# Designing a minibinder against the mRNA interferase RelE/StbE

The surface our binder covers on RelE/StbE, an mRNA interferase from Bacillota, is made mostly of strands and neighboring loops, where hydrophobic side chains lie among lysines and arginines. The binder is a helical protein of 75 residues. Every structure and binding effect here comes from computation, so each is a plausible estimate rather than a measurement.

Target sequence: MDKVYNVYWSQTALDELAGILAYPPEVKERIYLESFKRLSYTPTLTAKRIRFGKLEGYWARLGLYQVILVFEVDEDKSVIWIDGIKHKRENVYWKK

Starting binder: MSEREIVAEAIRLAFKKGIFEAWLSFQEILENEFPGQLSPEEMDRLKEAFARKLEETGSMSEEEIREFIRRFLRQ

Co-folded model of the target and the binder:
């Protein structure tokens, strides 16, 4: 079993998730819960390291329902902080 | 303003400009449509050049991204 990370959402990221008007609460809950499953193991495998501005060294990945997660990794403490979330496009259709 | 609040603001501004969308699309396009065409050093230079372009312009369409890559490969 590879290293397991403890995943936390910043309050700002939680507010951003709650504020996605296009999605009903059950979709937001799926996004939230899947993030723990996905980021607890090999969190950067499908993510891209950011190289611009004050966010250099942070990571971005595509999550469920076309959201983009921005996160940071603390390898010494085995911790992931989800610092931001937005939908990939403004008028994204969603399905159950 | 705390450090986490500064980062949160930077993330919000980058999303407003469409930078993360273009960044992810660029790397997906590069991996799927241009495999094996760049050395590791060339890949790093391309990624850095694209990051600079995004900071200047913000959002880029997928076709604009493809053209940026093609132009880099010819130089």
């Amino acid at each position: 079993m590879d290293k397991v990370y403890n995943v936390y959402w910043s309050q700002t990221a939680l507010d951003e998730l709650a504020g996605i008007l296009a999605y009903p609460p059950e979709v937001k809950e799926r996004i939230y819960l899947e993030s723990f499953k996905r980021l607890s193991y090999t969190p950067t495998l499908t993510a891209k390291r950011i190289r611009f501005g004050k966010l250099e060294g942070y990571w971005a990945r595509l999550g469920l329902y076309q959201v983009i997660l921005v996160f940071e990794v603390d390898e010494d403490k085995s911790v992931i902080w989800i610092d931001g979330i937005k939908h990939k496009r403004e008028n994204v259709y969603w399905k159950k | 303003m705390s450090e986490r609040e500064i980062v949160a603001e930077a993330i919000r501004l980058a999303f407003k400009k469409g930078i993360f969308e273009a960044w992810l699309s660029f790397q997906e396009i590069l991996e799927n449509e241009f495999p094996g065409q760049l050395s590791p050093e060339e890949m790093d230079r391309l990624k850095e050049a694209f990051a600079r372009k995004l900071e200047e312009t913000g959002s880029m369409s997928e076709e604009e991204i493809r053209e940026f890559i093609r132009r880099f490969l010819r130089q």

In the starting model, the binder's first two helices lie across the target's I50, F52, L55, I68 and V70, while the third runs past the target's R51. Each trial makes one mutation in the working design, the best binder so far, and is compared with it.

Trial 1. A14I enlarges a first-helix alanine that only grazes the target's L55. Predicted binding is essentially unchanged, and the alanine stays. The isoleucine does rest against L55, but the binder shifts, gaining contacts with the target's Q11 and T12 while losing others with L55, I68 and V70. The gains and losses may cancel.

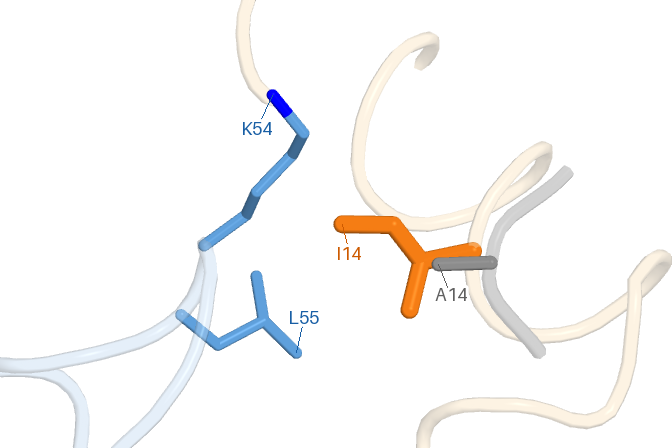
A14I beside the target's K54 and L55, with the old binder laid onto the new pose, the old side chain gray, the new one orange and target residues blue. The close-ups each come from a single predicted structure, whose polar contacts are dashed; the text follows the consensus of the predictions, so the two can differ.

Trial 2. E48K reverses a charge in the third helix, at the fringe of the target's R51. The variant scores about level with the working design and is set aside. The lysine also hardly reaches R51, which may be why its charge matters so little.

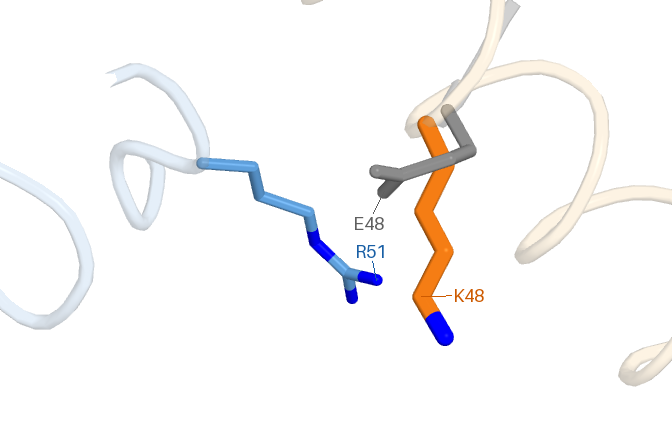
E48K with the target's R51.

Trial 3. S25E puts an acid in the second helix, replacing a serine with no consistent target contact. The mutation is computed to be unfavorable and is dropped. The model cannot place the variant reliably, and the serine's contacts offer no explanation.

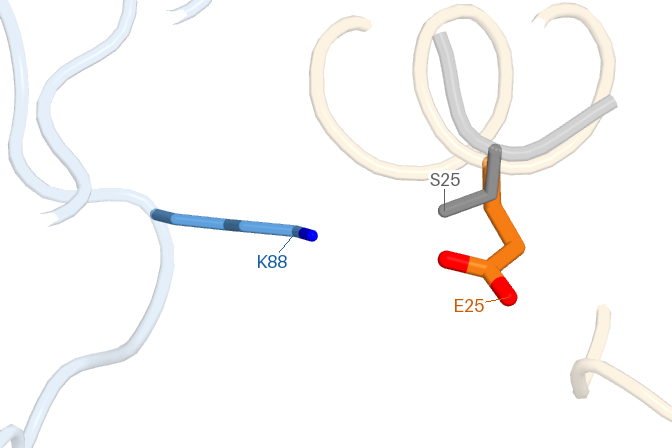
S25E near the target's K88, with the variant laid onto the earlier pose.

Trial 4. F20Q swaps a second-helix ring for a polar amide where the binder meets the target's I50, F52, L55, I68 and V70. Predicted binding is reduced, so F20 remains. The variant's placement is uncertain, but glutamine is probably a poor cover for such a hydrophobic patch.

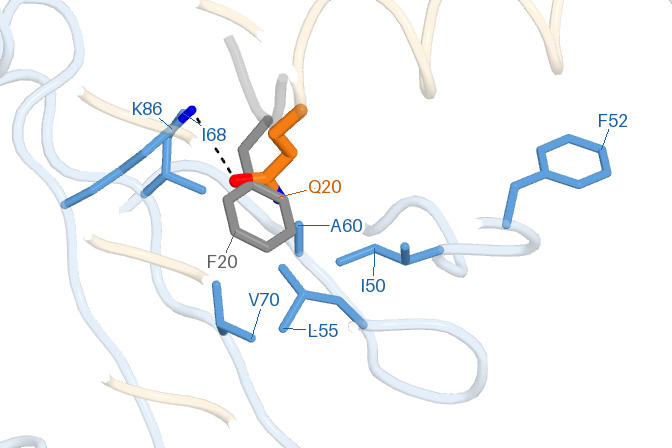
F20Q among the target's I50, F52, L55, I68 and V70.

Trial 5. F15V shrinks a first-helix residue that lies against the target's I68, V70, I85 and K86. It scores below the working design, which keeps its phenylalanine. No dependable pose emerges. Valine is hydrophobic too, but is likely too short to span these strands.

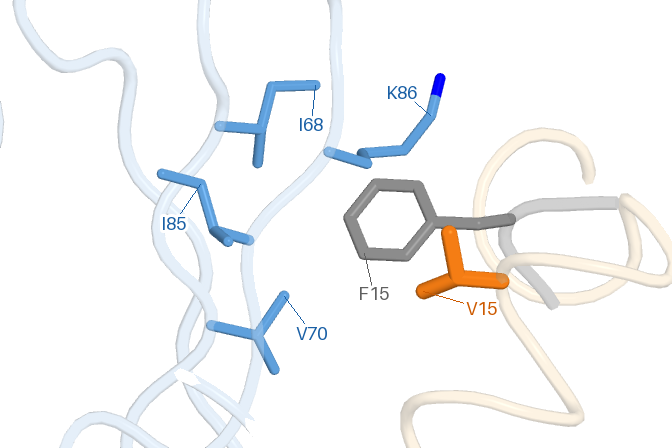
F15V with the target's I68, V70, I85 and K86.

Trial 6. M60V alters a binder loop residue that has no lasting contact with the target. This is computed to be favorable, and V60 joins the working design. The valine stays clear of the target too, so contacts do not explain the gain; an effect on the binder's own fold is possible.

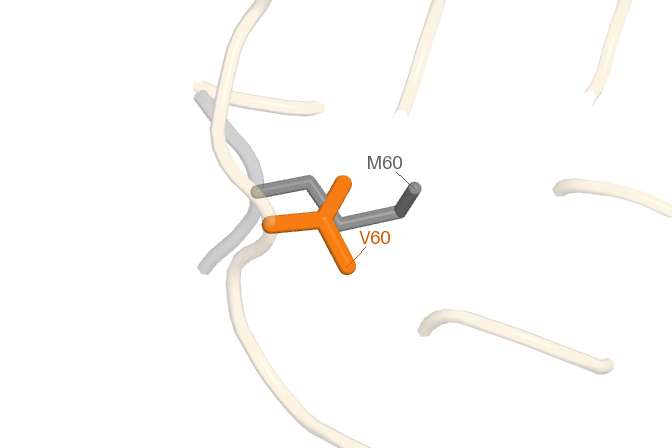
M60V, with no target residue close enough to be drawn.

Trial 7. L24N replaces a second-helix leucine that sits against the target's K48, A60 and I68. Predicted binding is greatly reduced, and the leucine is retained. The model finds no convincing arrangement for the variant. Asparagine is similar in size but polar and less suited to helices, so both packing and local structure may suffer.

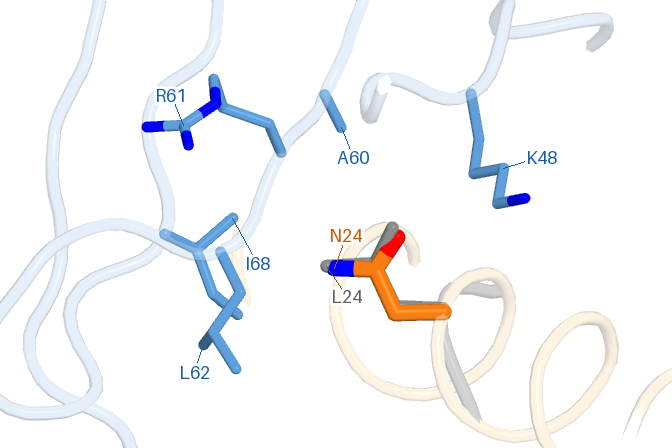
L24N near the target's K48, A60 and I68, with the variant laid onto the earlier pose.

Trial 8. I11V trims one carbon from a first-helix side chain touching the target's L55, V70 and D83. The result scores below the working design and is discarded. Its pose is uncertain, but sensitivity to so small a change suggests that isoleucine fits this spot closely.

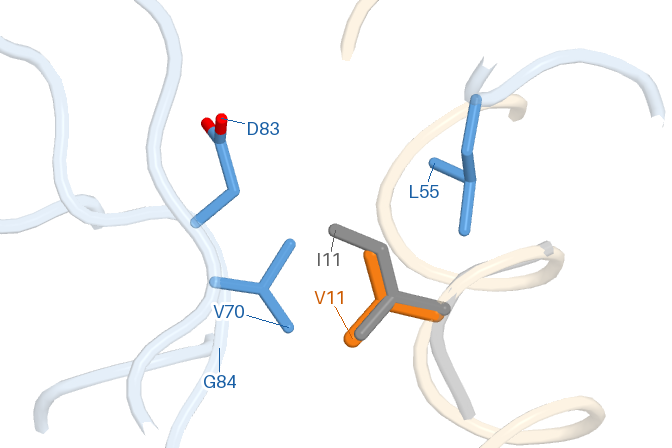
I11V with the target's L55, V70, D83 and G84.

Trial 9. I6M exchanges a branched side chain for a flexible one early in the first helix, where it leans on the target's K54. Predicted binding is much the same, so I6 stays. Methionine holds no regular contact with the target, suggesting that the contact with K54 contributes little.

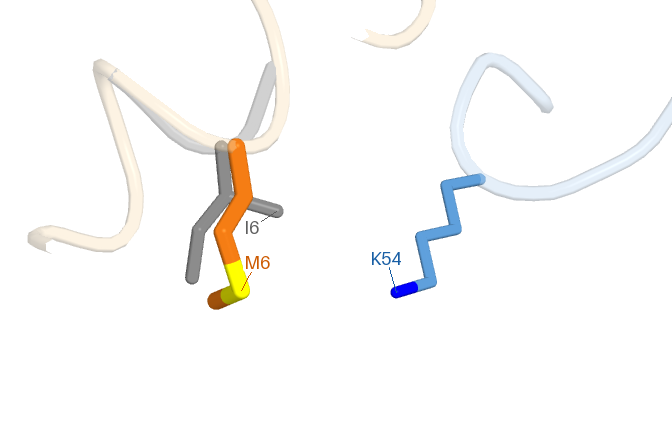
I6M with the target's K54.

Trial 10. I19V shortens a second-helix residue that rests on the target's F52. The two designs score about equally, and the mutation is not adopted. Valine still reaches F52, and the binder's L54 now meets that ring too, perhaps making up for the missing carbon.

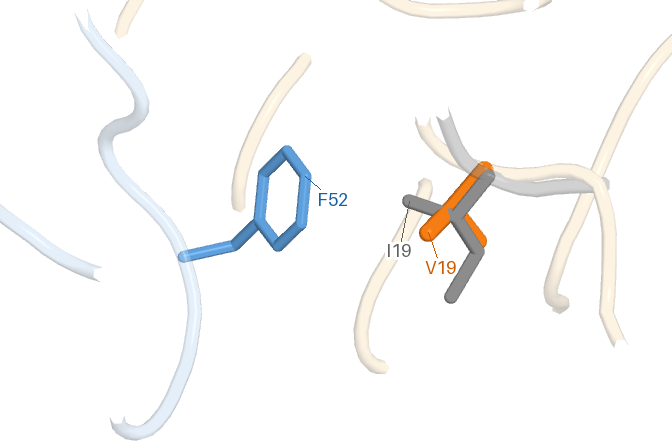
I19V with the target's F52.

Trial 11. R4M removes a positive charge near the binder's N-terminus, where arginine just brushes the target's S10 and W81. This is computed to be strongly unfavorable, and R4 is kept. The variant cannot be positioned with confidence. Such faint contacts do not explain the loss, though attraction to the target's nearby E72 or D83 might play a part.

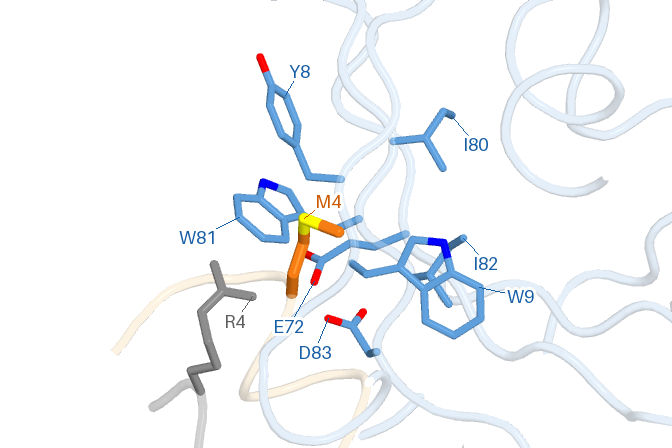
R4M near the target's E72, W81 and D83, with the variant laid onto the earlier pose.

Trial 12. E31I puts a hydrophobic residue in place of the second-helix glutamate that forms a salt bridge with the target's K48. The variant scores far below the working design and is abandoned. There is no trustworthy pose to inspect, but isoleucine cannot pair with a charge, making the lost bridge a likely cause.

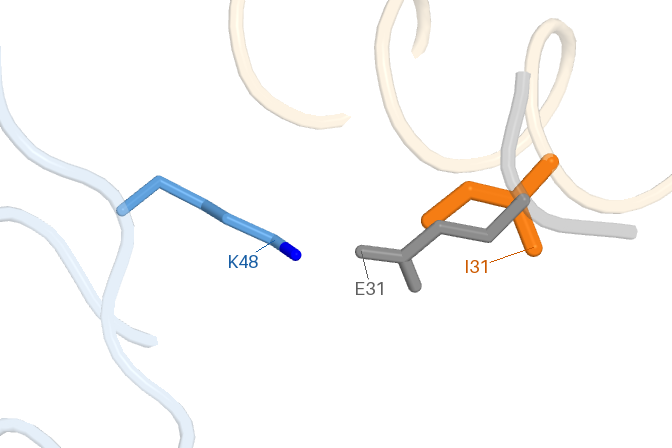
E31I with the target's K48.

Trial 13. I19F tries an aromatic ring in place of the isoleucine against the target's F52. Predicted binding is reduced, and the isoleucine stays. The model is unsure where this variant sits. A broad, rigid ring may be awkward to fit beside F52.

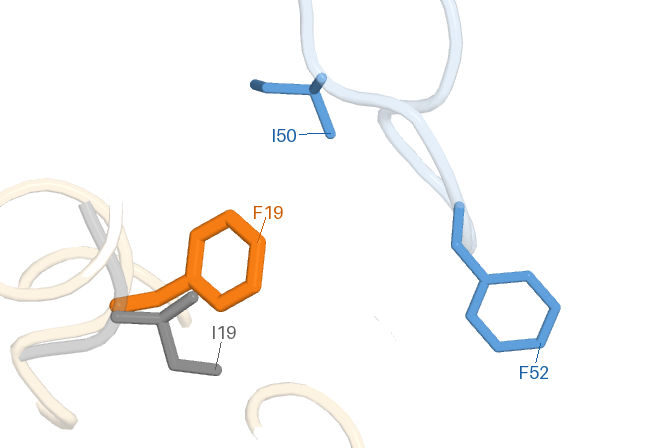
I19F with the target's I50 and F52.

Trial 14. I19M gives that same contact with the target's F52 a longer, unbranched side chain. It scores far above the working design and is carried forward. Methionine keeps the contact, and the binder's A51 and L54 now meet F52 too, while its E48 comes near a like charge, the target's E56. Methionine's flexibility may let the helices settle around F52 better than isoleucine, valine or phenylalanine allow. The L54 contact alone is unlikely to be the reason, since valine brings it as well.

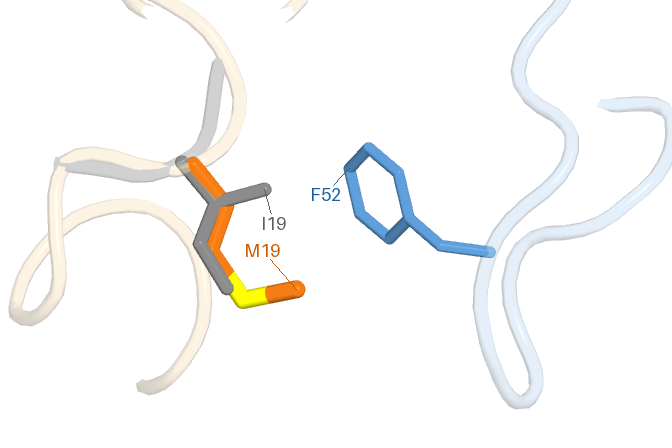
I19M with the target's F52.

Trial 15. S59G removes the side chain of a binder loop serine that makes no persistent target contact. Predicted binding is improved, and G59 enters the working design. The glycine only skims the target's Y93, which hardly explains the gain. Its backbone freedom may suit the loop.

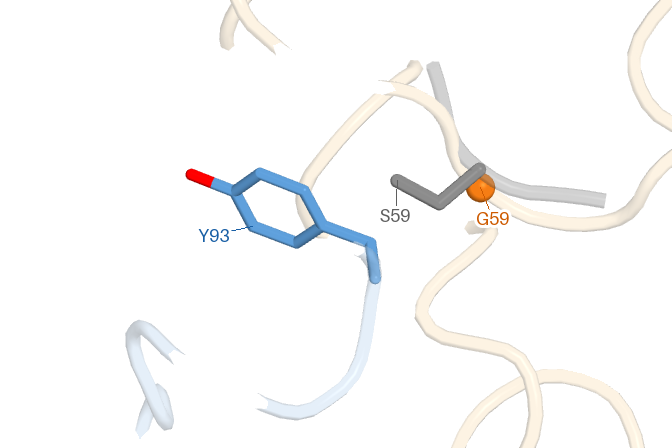
S59G with the target's Y93.

Trial 16. W23Y changes the second-helix tryptophan that lies along the target's R49, I50, R51 and F52 and hydrogen bonds to the R49 backbone. The mutation is computed to be highly unfavorable, so W23 remains. Tyrosine touches I50, F52, G53 and L55 but loses the hydrogen bond. The binder shifts, its first helix giving up contacts with the target's K54 and L55 for others with T12, Y58 and W81. Tryptophan's larger ring and its NH group probably hold the binder in register.

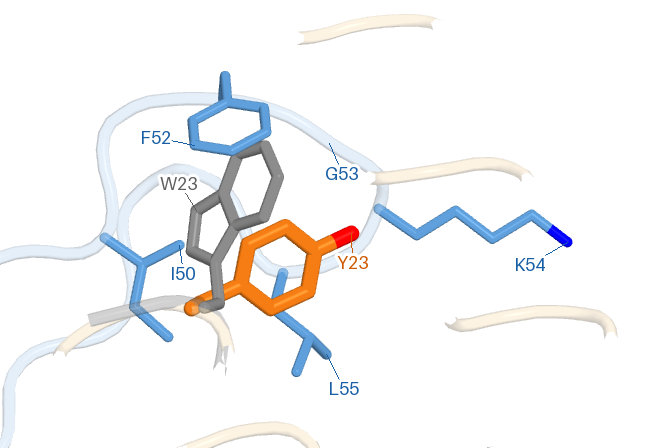
W23Y with the target's I50, F52, G53, K54 and L55, the old binder laid onto the new pose.

Trial 17. S25K places a positive charge at the second-helix serine that has no regular target partner. Predicted binding is about unchanged, and the serine is kept. The lysine approaches a like charge, the target's K88, while the binder's E21 gains a salt bridge with the target's R89 and its L24 reaches the target's L62. These effects may offset each other, though simple charge matching cannot explain why glutamate fares worse here.

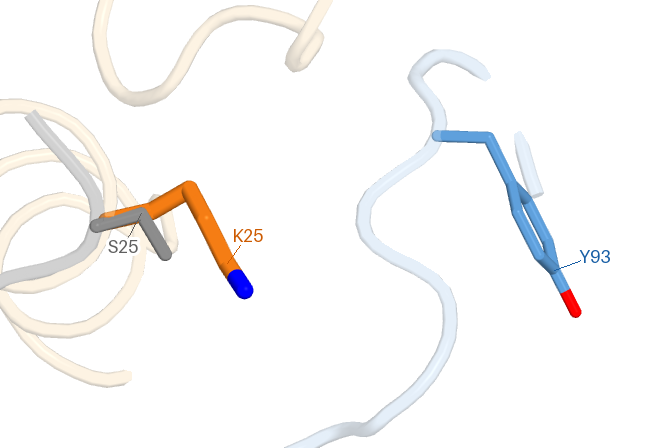
S25K with the target's Y93.

The best design overall carries I19M, S59G and M60V. It scores far above the starting binder, and its interface is predicted with confidence.

Final binder: MSEREIVAEAIRLAFKKGMFEAWLSFQEILENEFPGQLSPEEMDRLKEAFARKLEETGGVSEEEIREFIRRFLRQ

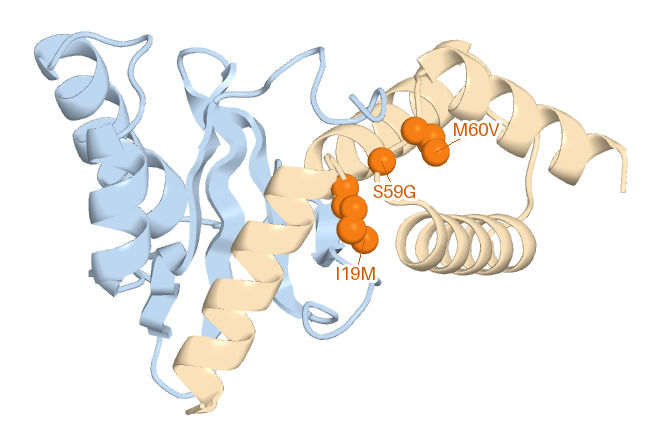
The final complex, with the target pale blue, the binder pale orange and the side chains that differ from the start as orange spheres.

What does this target want? The predictions favor well-fitted hydrophobic side chains over its strands and adjoining loop: isoleucine at binder position 11, phenylalanine at 15 and 20, and leucine at 24. Against the target's F52 they prefer flexible methionine at 19, and along the target's R49 to F52, tryptophan at 23 with its hydrogen bond to the backbone.

At the edges, they favor glutamate at binder position 31 to pair with the target's K48, and arginine at 4 for less clear reasons. Glycine at 59 and valine at 60 help in the model despite little or no target contact, while positions 6, 14 and 48 tolerate the substitutions tried. The changes to avoid, by these predictions, are smaller or polar residues at 11, 15, 20 and 24, phenylalanine at 19, tyrosine at 23, glutamate at 25, and hydrophobic replacements for the charges at 4 and 31.